The target was a putative restriction endonuclease domain-containing protein from Cyanobacteriota.

Target sequence: MPTAQTHSQDSVILLHNKSWQDFEQMDRLFSEVKRRLSFYQGTIELRMPGQDHKVFSGIIAFLLGLYCLDKGVWFLPTGSFTQKKPPEAAAEADESYCFGSRKPIPDLAIEIIFTSGSESKLLKYQALGVLEVWFWEDGVFKLYRLSDNGYQAIQSSLIPGLEDLDIQLLSRCVLIAETDMQTAVNELRKGI

Starting minibinder: DDFEEFLRALLAVYRFARDRAERNGDGEDERFVFEFEFAGKLVRVIANIDADGNIEIIVDDDR

Co-folded model of the target and the binder:
């Protein structure tokens, strides 16, 4: 296998017209594969994150955590823990967080997108009641806030404690951190 | 059973796409279509491989 590529391979499998029981069977049969599995309205999505995906996930978790610690924001990283609302929905984000207090449903879910993304990714989180969803795609964050009519695109977080987080700065820091974490940290702290 | 046969076919397509993506590297976008029959119903499995080697597999068992 070639190991010289700097670019990892993400894989996505989409199954349509499936039942919750089909999802549970697939969840069991793929339990030994490192993967993210979700279900909504008959669609099963199985994601197998590549190495670059995991690197960005770790960088984002670290930098967001650093911001929260520096600003005195209470947070609990809940990781990629699978949230389920049988028989309607299941989702496993790349990162998730509670802010202010522990909650049964995270306030924030983050997904890293290397394959084509779509609005359908939001519908599973809407069914679960996740307050904000952030996508990292093509070097930028796209933020969505849950409203009565579904998710709305937003430019800055509305989560208490994150309102002053400069998303453009964070995006630049994530990209810098890929090669130089110390510089990324220094830049993030200049904007705090 | 029929679901297990389906999953085996799906894994075979995934392995094909993975092996293809590894050899193709920074190639062009590619699309492969596979057709299977399960329980008398035609099932299409589409493997999309982008230029970066990311894989998307879509199962379209119509309608």
């Amino acid at each position: 296998m070639p190991t010289a590529q700097t670019h990892s391979q993400d894989s996505v499998i989409l199954l349509h017209n499936k039942s919750w029981q089909d999802f549970e069977q697939m969840d069991r049969l793929f339990s030994e594969v490192k993967r993210r599995l979700s279900f909504y309205q008959g669609t099963i999505e199985l994601r197998m994150p590549g190495q670059d995906h995991k690197v960005f996930s770790g960088i984002i978790a670290f930098l967001l955590g650093l911001y929260c610690l520096d600003k005195g924001v209470w947070f609990l990283p809940t990781g990629s823990f699978t949230q389920k609302k049988p028989p309607e929905a299941a989702a496993e984000a790349d990162e998730s967080y509670c802010f202010g207090s522990r909650k049964p449903i995270p306030d924030l879910a983050i997904e890293i997108i290397f394959t084509s993304g779509s609005e359908s990714k939001l519908l599973k989180y809407q069914a679960l009641g996740v307050l904000e969803v952030w996508f990292w795609e093509d070097g930028v964050f796209k933020l969505y806030r849950l409203s009565d009519n579904g998710y709305q695109a937003i430019q800055s977080s509305l989560i208490p404690g994150l309102e002053d987080l400069d998303i453009q700065l964070l995006s630049r820091c994530v990209l810098i951190a890929e090669t130089d974490m110390q510089t990324a940290v220094n830049e993030l702290r200049k904007g705090i | 059973d029929d679901f297990e046969e389906f999953l085996r076919a799906l894994l075979a397509v995934y392995r094909f796409a993975r092996d293809r993506a590894e050899r193709n590297g920074d190639g062009e976008d590619e699309r492969f279509v596979f057709e299977f029959e399960f329980a008398g119903k035609l099932v299409r499995v589409i493997a999309n491989i982008d230029a970066d080697g990311n894989i998307e597999i879509i199962v379209d068992d119509d309608r």

All structures and binding effects described here were predicted by computation rather than measured.

The first step, F6R, replaced a phenylalanine on the binder's first helix that lay against target Leu15. The predicted effect was negative. The variant could not be placed on the target with confidence, perhaps because a flexible, charged side chain was a poor cover for a leucine.

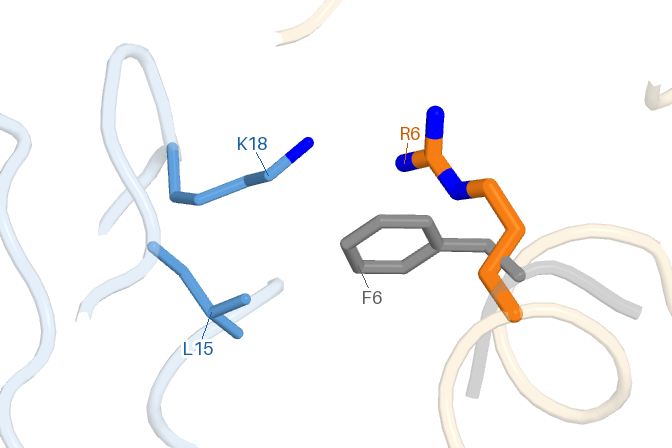
F6R beside target Leu15 and Lys18, with the old side chain gray, the new one orange and target residues blue. In every panel, a dashed line is a polar contact in that particular model; the description keeps to bonds found in a majority of the models.

The next step combined F3L, Y14F, A21S and D52N. On the helix, Phe3 had rested on target Gln25, Tyr14 on Ser11 and Met48, and Ala21 had grazed Gln9; Asp52, in a loop, had brushed target His7 and Ser8. This variant was inferior to the starting design by the score. It gave no reliable complex, and no single substitution could be blamed.

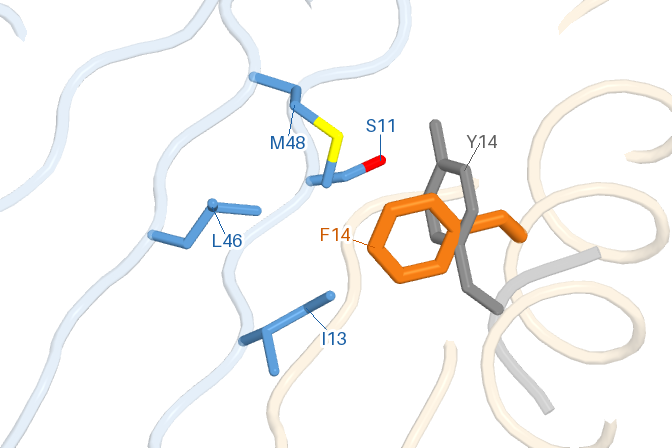
Y14F, overlaid on the earlier design's pose, with target Ser11, Ile13, Leu46 and Met48.

E56L altered the binder's third strand, which paired backbone to backbone with the target strand around Val12 and Leu14. Glu56 had leaned on that leucine. The modelled interaction became much stronger, and the variant became the incumbent. Leu56 covered both Val12 and Leu14, although binder Asn54 lost its contacts with target Phe114, and binder Ile58 eased off Leu14. Two hydrophobic residues on the same face of a strand probably suited leucine far better than a carboxylate.

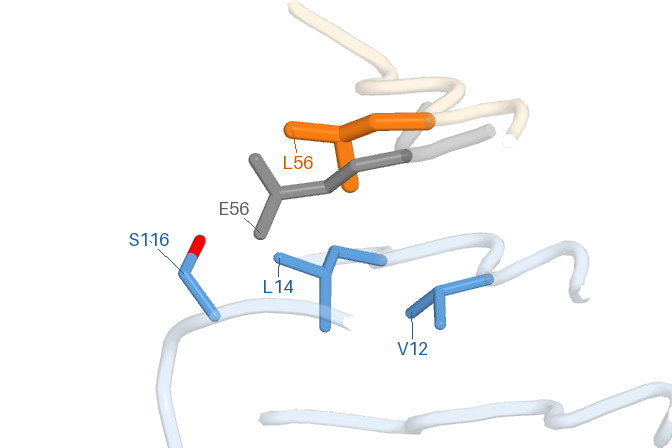
E56L with target Val12, Leu14 and Ser116.

Y14K removed the helix tyrosine that sat against target Ser11 and Met48. It was predicted to be damaging. The lysine kept only Met48; elsewhere, binder Leu11 came away from target Phe30, while binder Ile58 returned to target Leu14. A narrow, charged chain presumably filled this site less well than a ring.

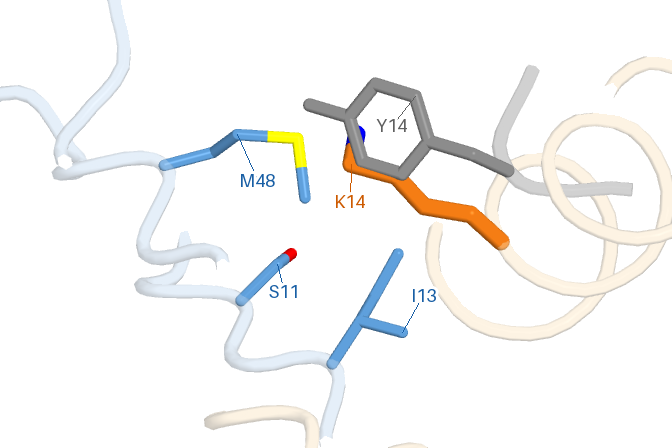
Y14K with target Ser11, Ile13 and Met48.

F6Y, R18E, E22R and E35F came together. Binder Phe6 had contacted target Leu15 and Arg18 had just reached Gln9, whereas Glu22 on the helix and Glu35 on the first strand had no lasting partner. The set was predicted to be beneficial, and all four were carried forward. Tyr6 kept Leu15 and also lay against target Lys18, hydrogen bonding to it. Arg22 skimmed target Gln5 and His7, Glu18 and Phe35 made no persistent contact, and binder Tyr14 gained a hydrogen bond to target Ser11. The added hydroxyl was a plausible contributor, but this step did not isolate it.

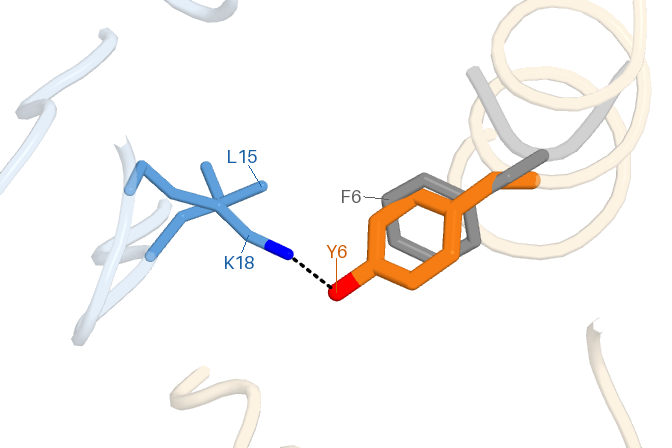
F6Y with target Leu15 and Lys18.

D52R reversed the charge of a binder loop residue in light contact with target His7 and Gln9. It was predicted to be neutral, and the incumbent stayed. Arg52 only brushed target Thr6, His7 and Asp138, suggesting a position too peripheral for its charge to matter much.

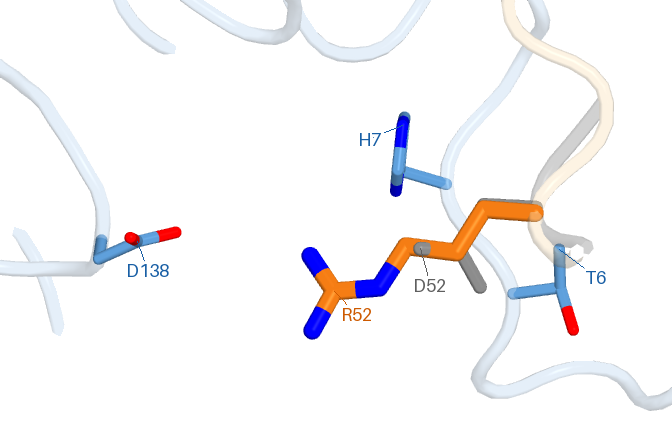
D52R with target Thr6, His7 and Asp138.

E18K reversed another charge, at a helix position with no stable hold on the target. The modelled interaction hardly changed, so Glu18 was retained. The lysine reached the edges of target Gln9 and Ser11, apparently too lightly to count.

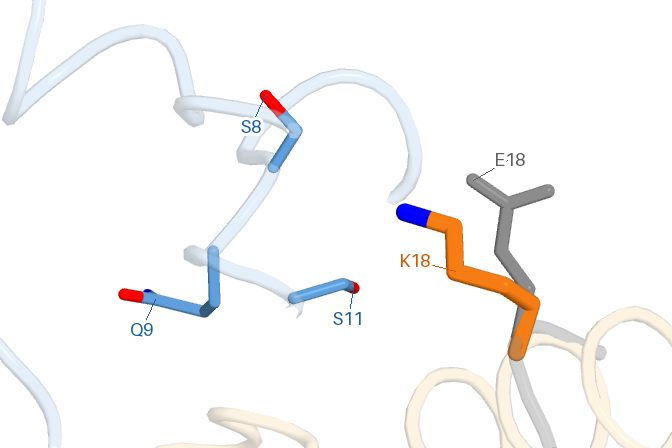
E18K with target Ser8, Gln9 and Ser11.

One turn along the helix, R22D replaced the arginine that skimmed target Gln5 and His7. The predicted effect was strongly negative. The aspartate found no regular partner, but losing such faint contacts did not explain so large a change. Longer-range electrostatics or aspartate's poor helix propensity may have been responsible.

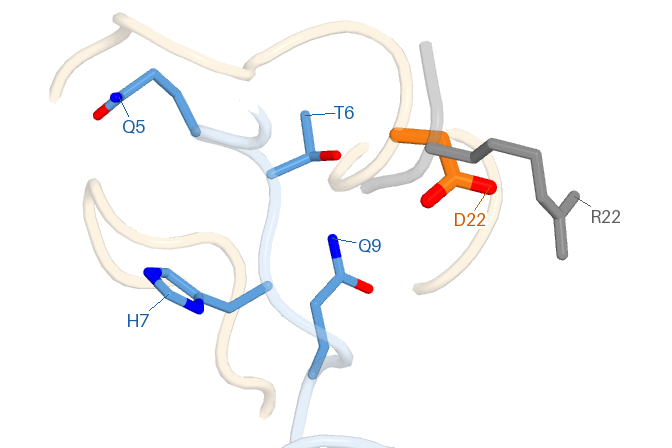
R22D with target Gln5, Thr6, His7 and Gln9.

Next came F3T, L7I, Y14L and V59K. In the incumbent, Phe3 lay across target Asp22, Gln25 and Met26, and Leu7 across Met26, Leu29 and Phe30. Binder Tyr14 engaged target Ser11, Ile13 and Met48, while Val59 paired with the backbone of target Leu14 and touched Leu15. The combination was predicted to be highly deleterious, and no dependable binding mode emerged. Disturbing several hydrophobic contacts at once was the likely cause, though their shares could not be separated.

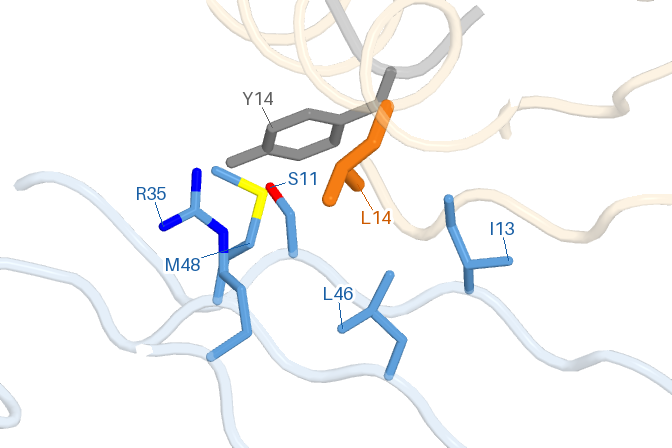
Y14L with target Ser11, Ile13, Arg35, Leu46 and Met48.

Another step joined L7H, R22Y, D52S and I58V. Binder Leu7 had sat on target Met26, Leu29 and Phe30; the others made glancing contacts, Arg22 with target Gln5 and His7, Asp52 with His7 and Gln9, and Ile58 with Leu14 and His16. By the score, the variant was far inferior. The new histidine kept Leu29 and Phe30 but lost Met26. Tyr22 grazed target Thr3, Ser52 made a backbone hydrogen bond to Gln9, Val58 settled on Leu14, and binder Phe3 reached Leu29. Meanwhile binder Tyr6 stopped packing against target Lys18, and Tyr14 lost its hydrogen bond to Ser11. A polar imidazole in a hydrophobic patch was one suspect, and the loss of Arg22 another.

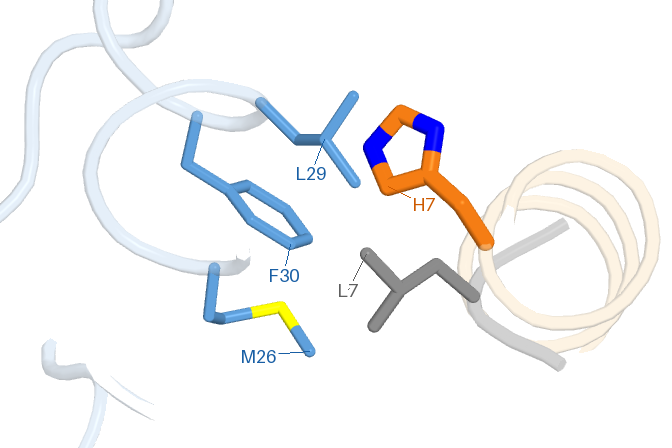
L7H with target Met26, Leu29 and Phe30.

L56E restored the original glutamate where binder Leu56 covered target Val12 and Leu14. The modelled interaction became much weaker. The binder's placement was no longer certain, which supported the inference that this patch favored a nonpolar partner, even with the later substitutions present.

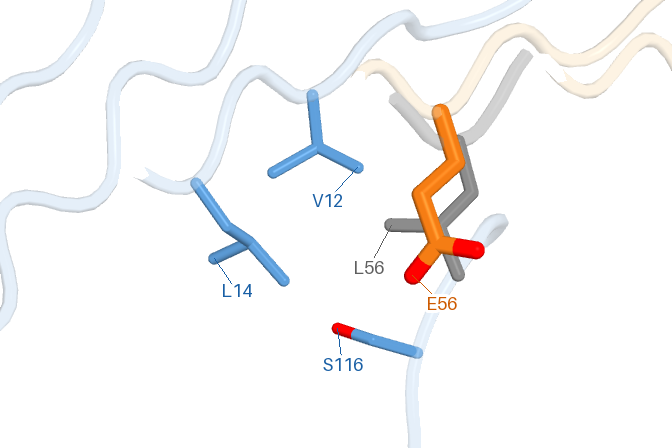
L56E with target Val12, Leu14 and Ser116.

F3H exchanged the ring near the start of the binder helix that lay on target Asp22, Gln25 and Met26. It was predicted to be severely damaging. The histidine held only Gln25, and binder Asn54 slipped off target Thr115. A flat ring alone seemed insufficient; phenylalanine's size and hydrophobicity probably mattered.

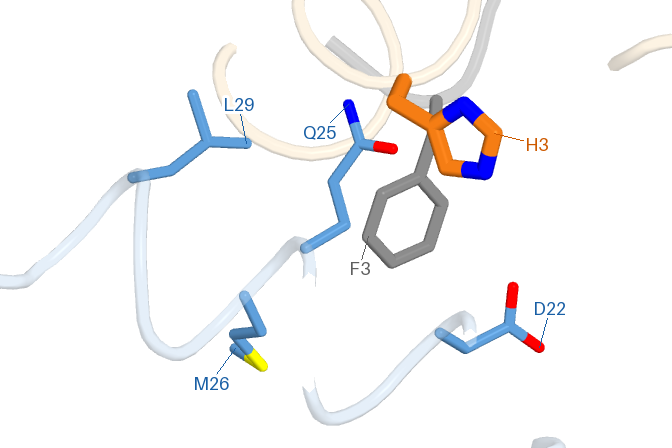
F3H with target Asp22, Gln25, Met26 and Leu29.

L7V, Y14L, G53Y and D61W spanned the helix and third strand. Binder Leu7 had contacted target Met26, Leu29 and Phe30, and Tyr14 had engaged Ser11, Ile13 and Met48. Gly53 had passed close to target Ser8, Gln9 and Asp10, and Asp61 had formed a salt bridge with target Lys18. The predicted effect was negative and large, with no convincing complex to inspect. Smaller helix side chains, crowding at the former glycine and removal of the charge pair could each have contributed.

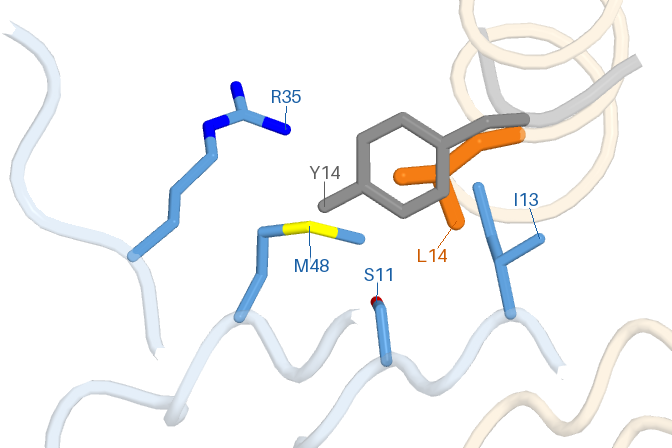
Y14L with target Ser11, Ile13, Arg35 and Met48.

I57K changed the middle of the paired strand, where binder Ile57 made backbone hydrogen bonds with target Val12 and Leu14 and set its side chain against Ile13. The variant was far inferior by the score and could not be positioned reliably. Lysine can make the same backbone bonds, so the likely cost was a charge in a nonpolar environment.

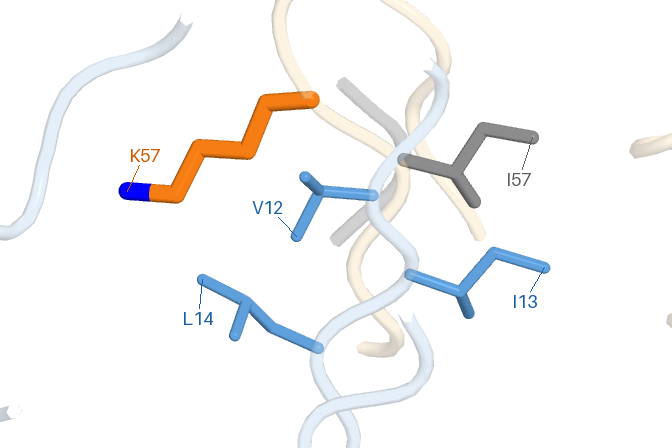
I57K, overlaid on the earlier design's pose, with target Val12, Ile13 and Leu14.

L10V shortened a binder helix residue that touched target Ile13 and Leu15. It was predicted to be advantageous and was kept. Val10 retained only Leu15, and binder Leu7 let go of target Leu29 and Phe30, but binder Val59 gained a backbone hydrogen bond with target His16. The smaller side chain may have let the binder settle so that the strand pairing extended.

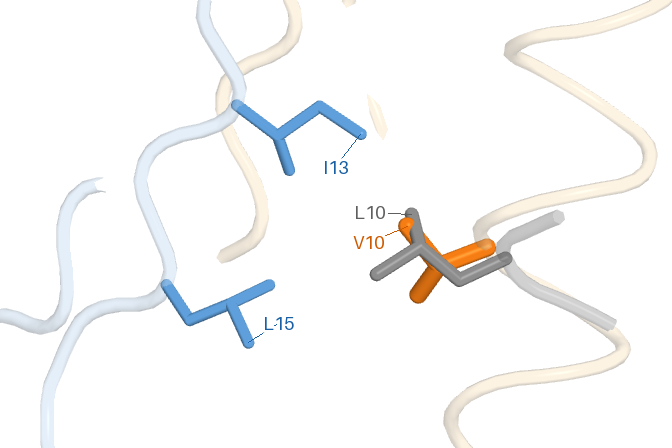
L10V with target Ile13 and Leu15.

That incumbent was the best design overall, far superior to the start by the score and with a confidently predicted interface. It carried F6Y, L10V, R18E, E22R, E35F and E56L.

Final sequence: DDFEEYLRAVLAVYRFAEDRARRNGDGEDERFVFFFEFAGKLVRVIANIDADGNILIIVDDDR

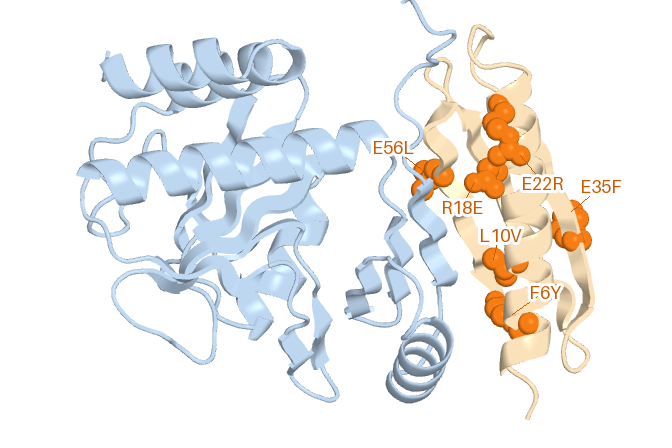
The final complex, with the target pale blue, the binder pale orange and side chains that differ from the start as orange spheres.

Against this target, the predictions favored a binder strand whose residues 55, 57 and 59 paired with the target backbone from Asp10 to His16. That strand did best with hydrophobic side chains on both faces, most clearly Leu56 over target Val12 and Leu14, and Ile57 against Ile13. At its end, Asp61 met target Lys18.

On the binder helix, the predictions favored phenylalanine at 3 against the target helix, the compact valine at 10, and tyrosine at 14 over target Ser11, Ile13 and Met48. Tyr6 beside target Lys18 and Leu7 on Met26 belonged to the same surface, though neither was tested alone. The choices to avoid were arginine at 6, lysine at 14 or 57, glutamate at 56, histidine at 3 and aspartate in place of Arg22, whereas either charge was predicted to be tolerated at binder positions 18 and 52.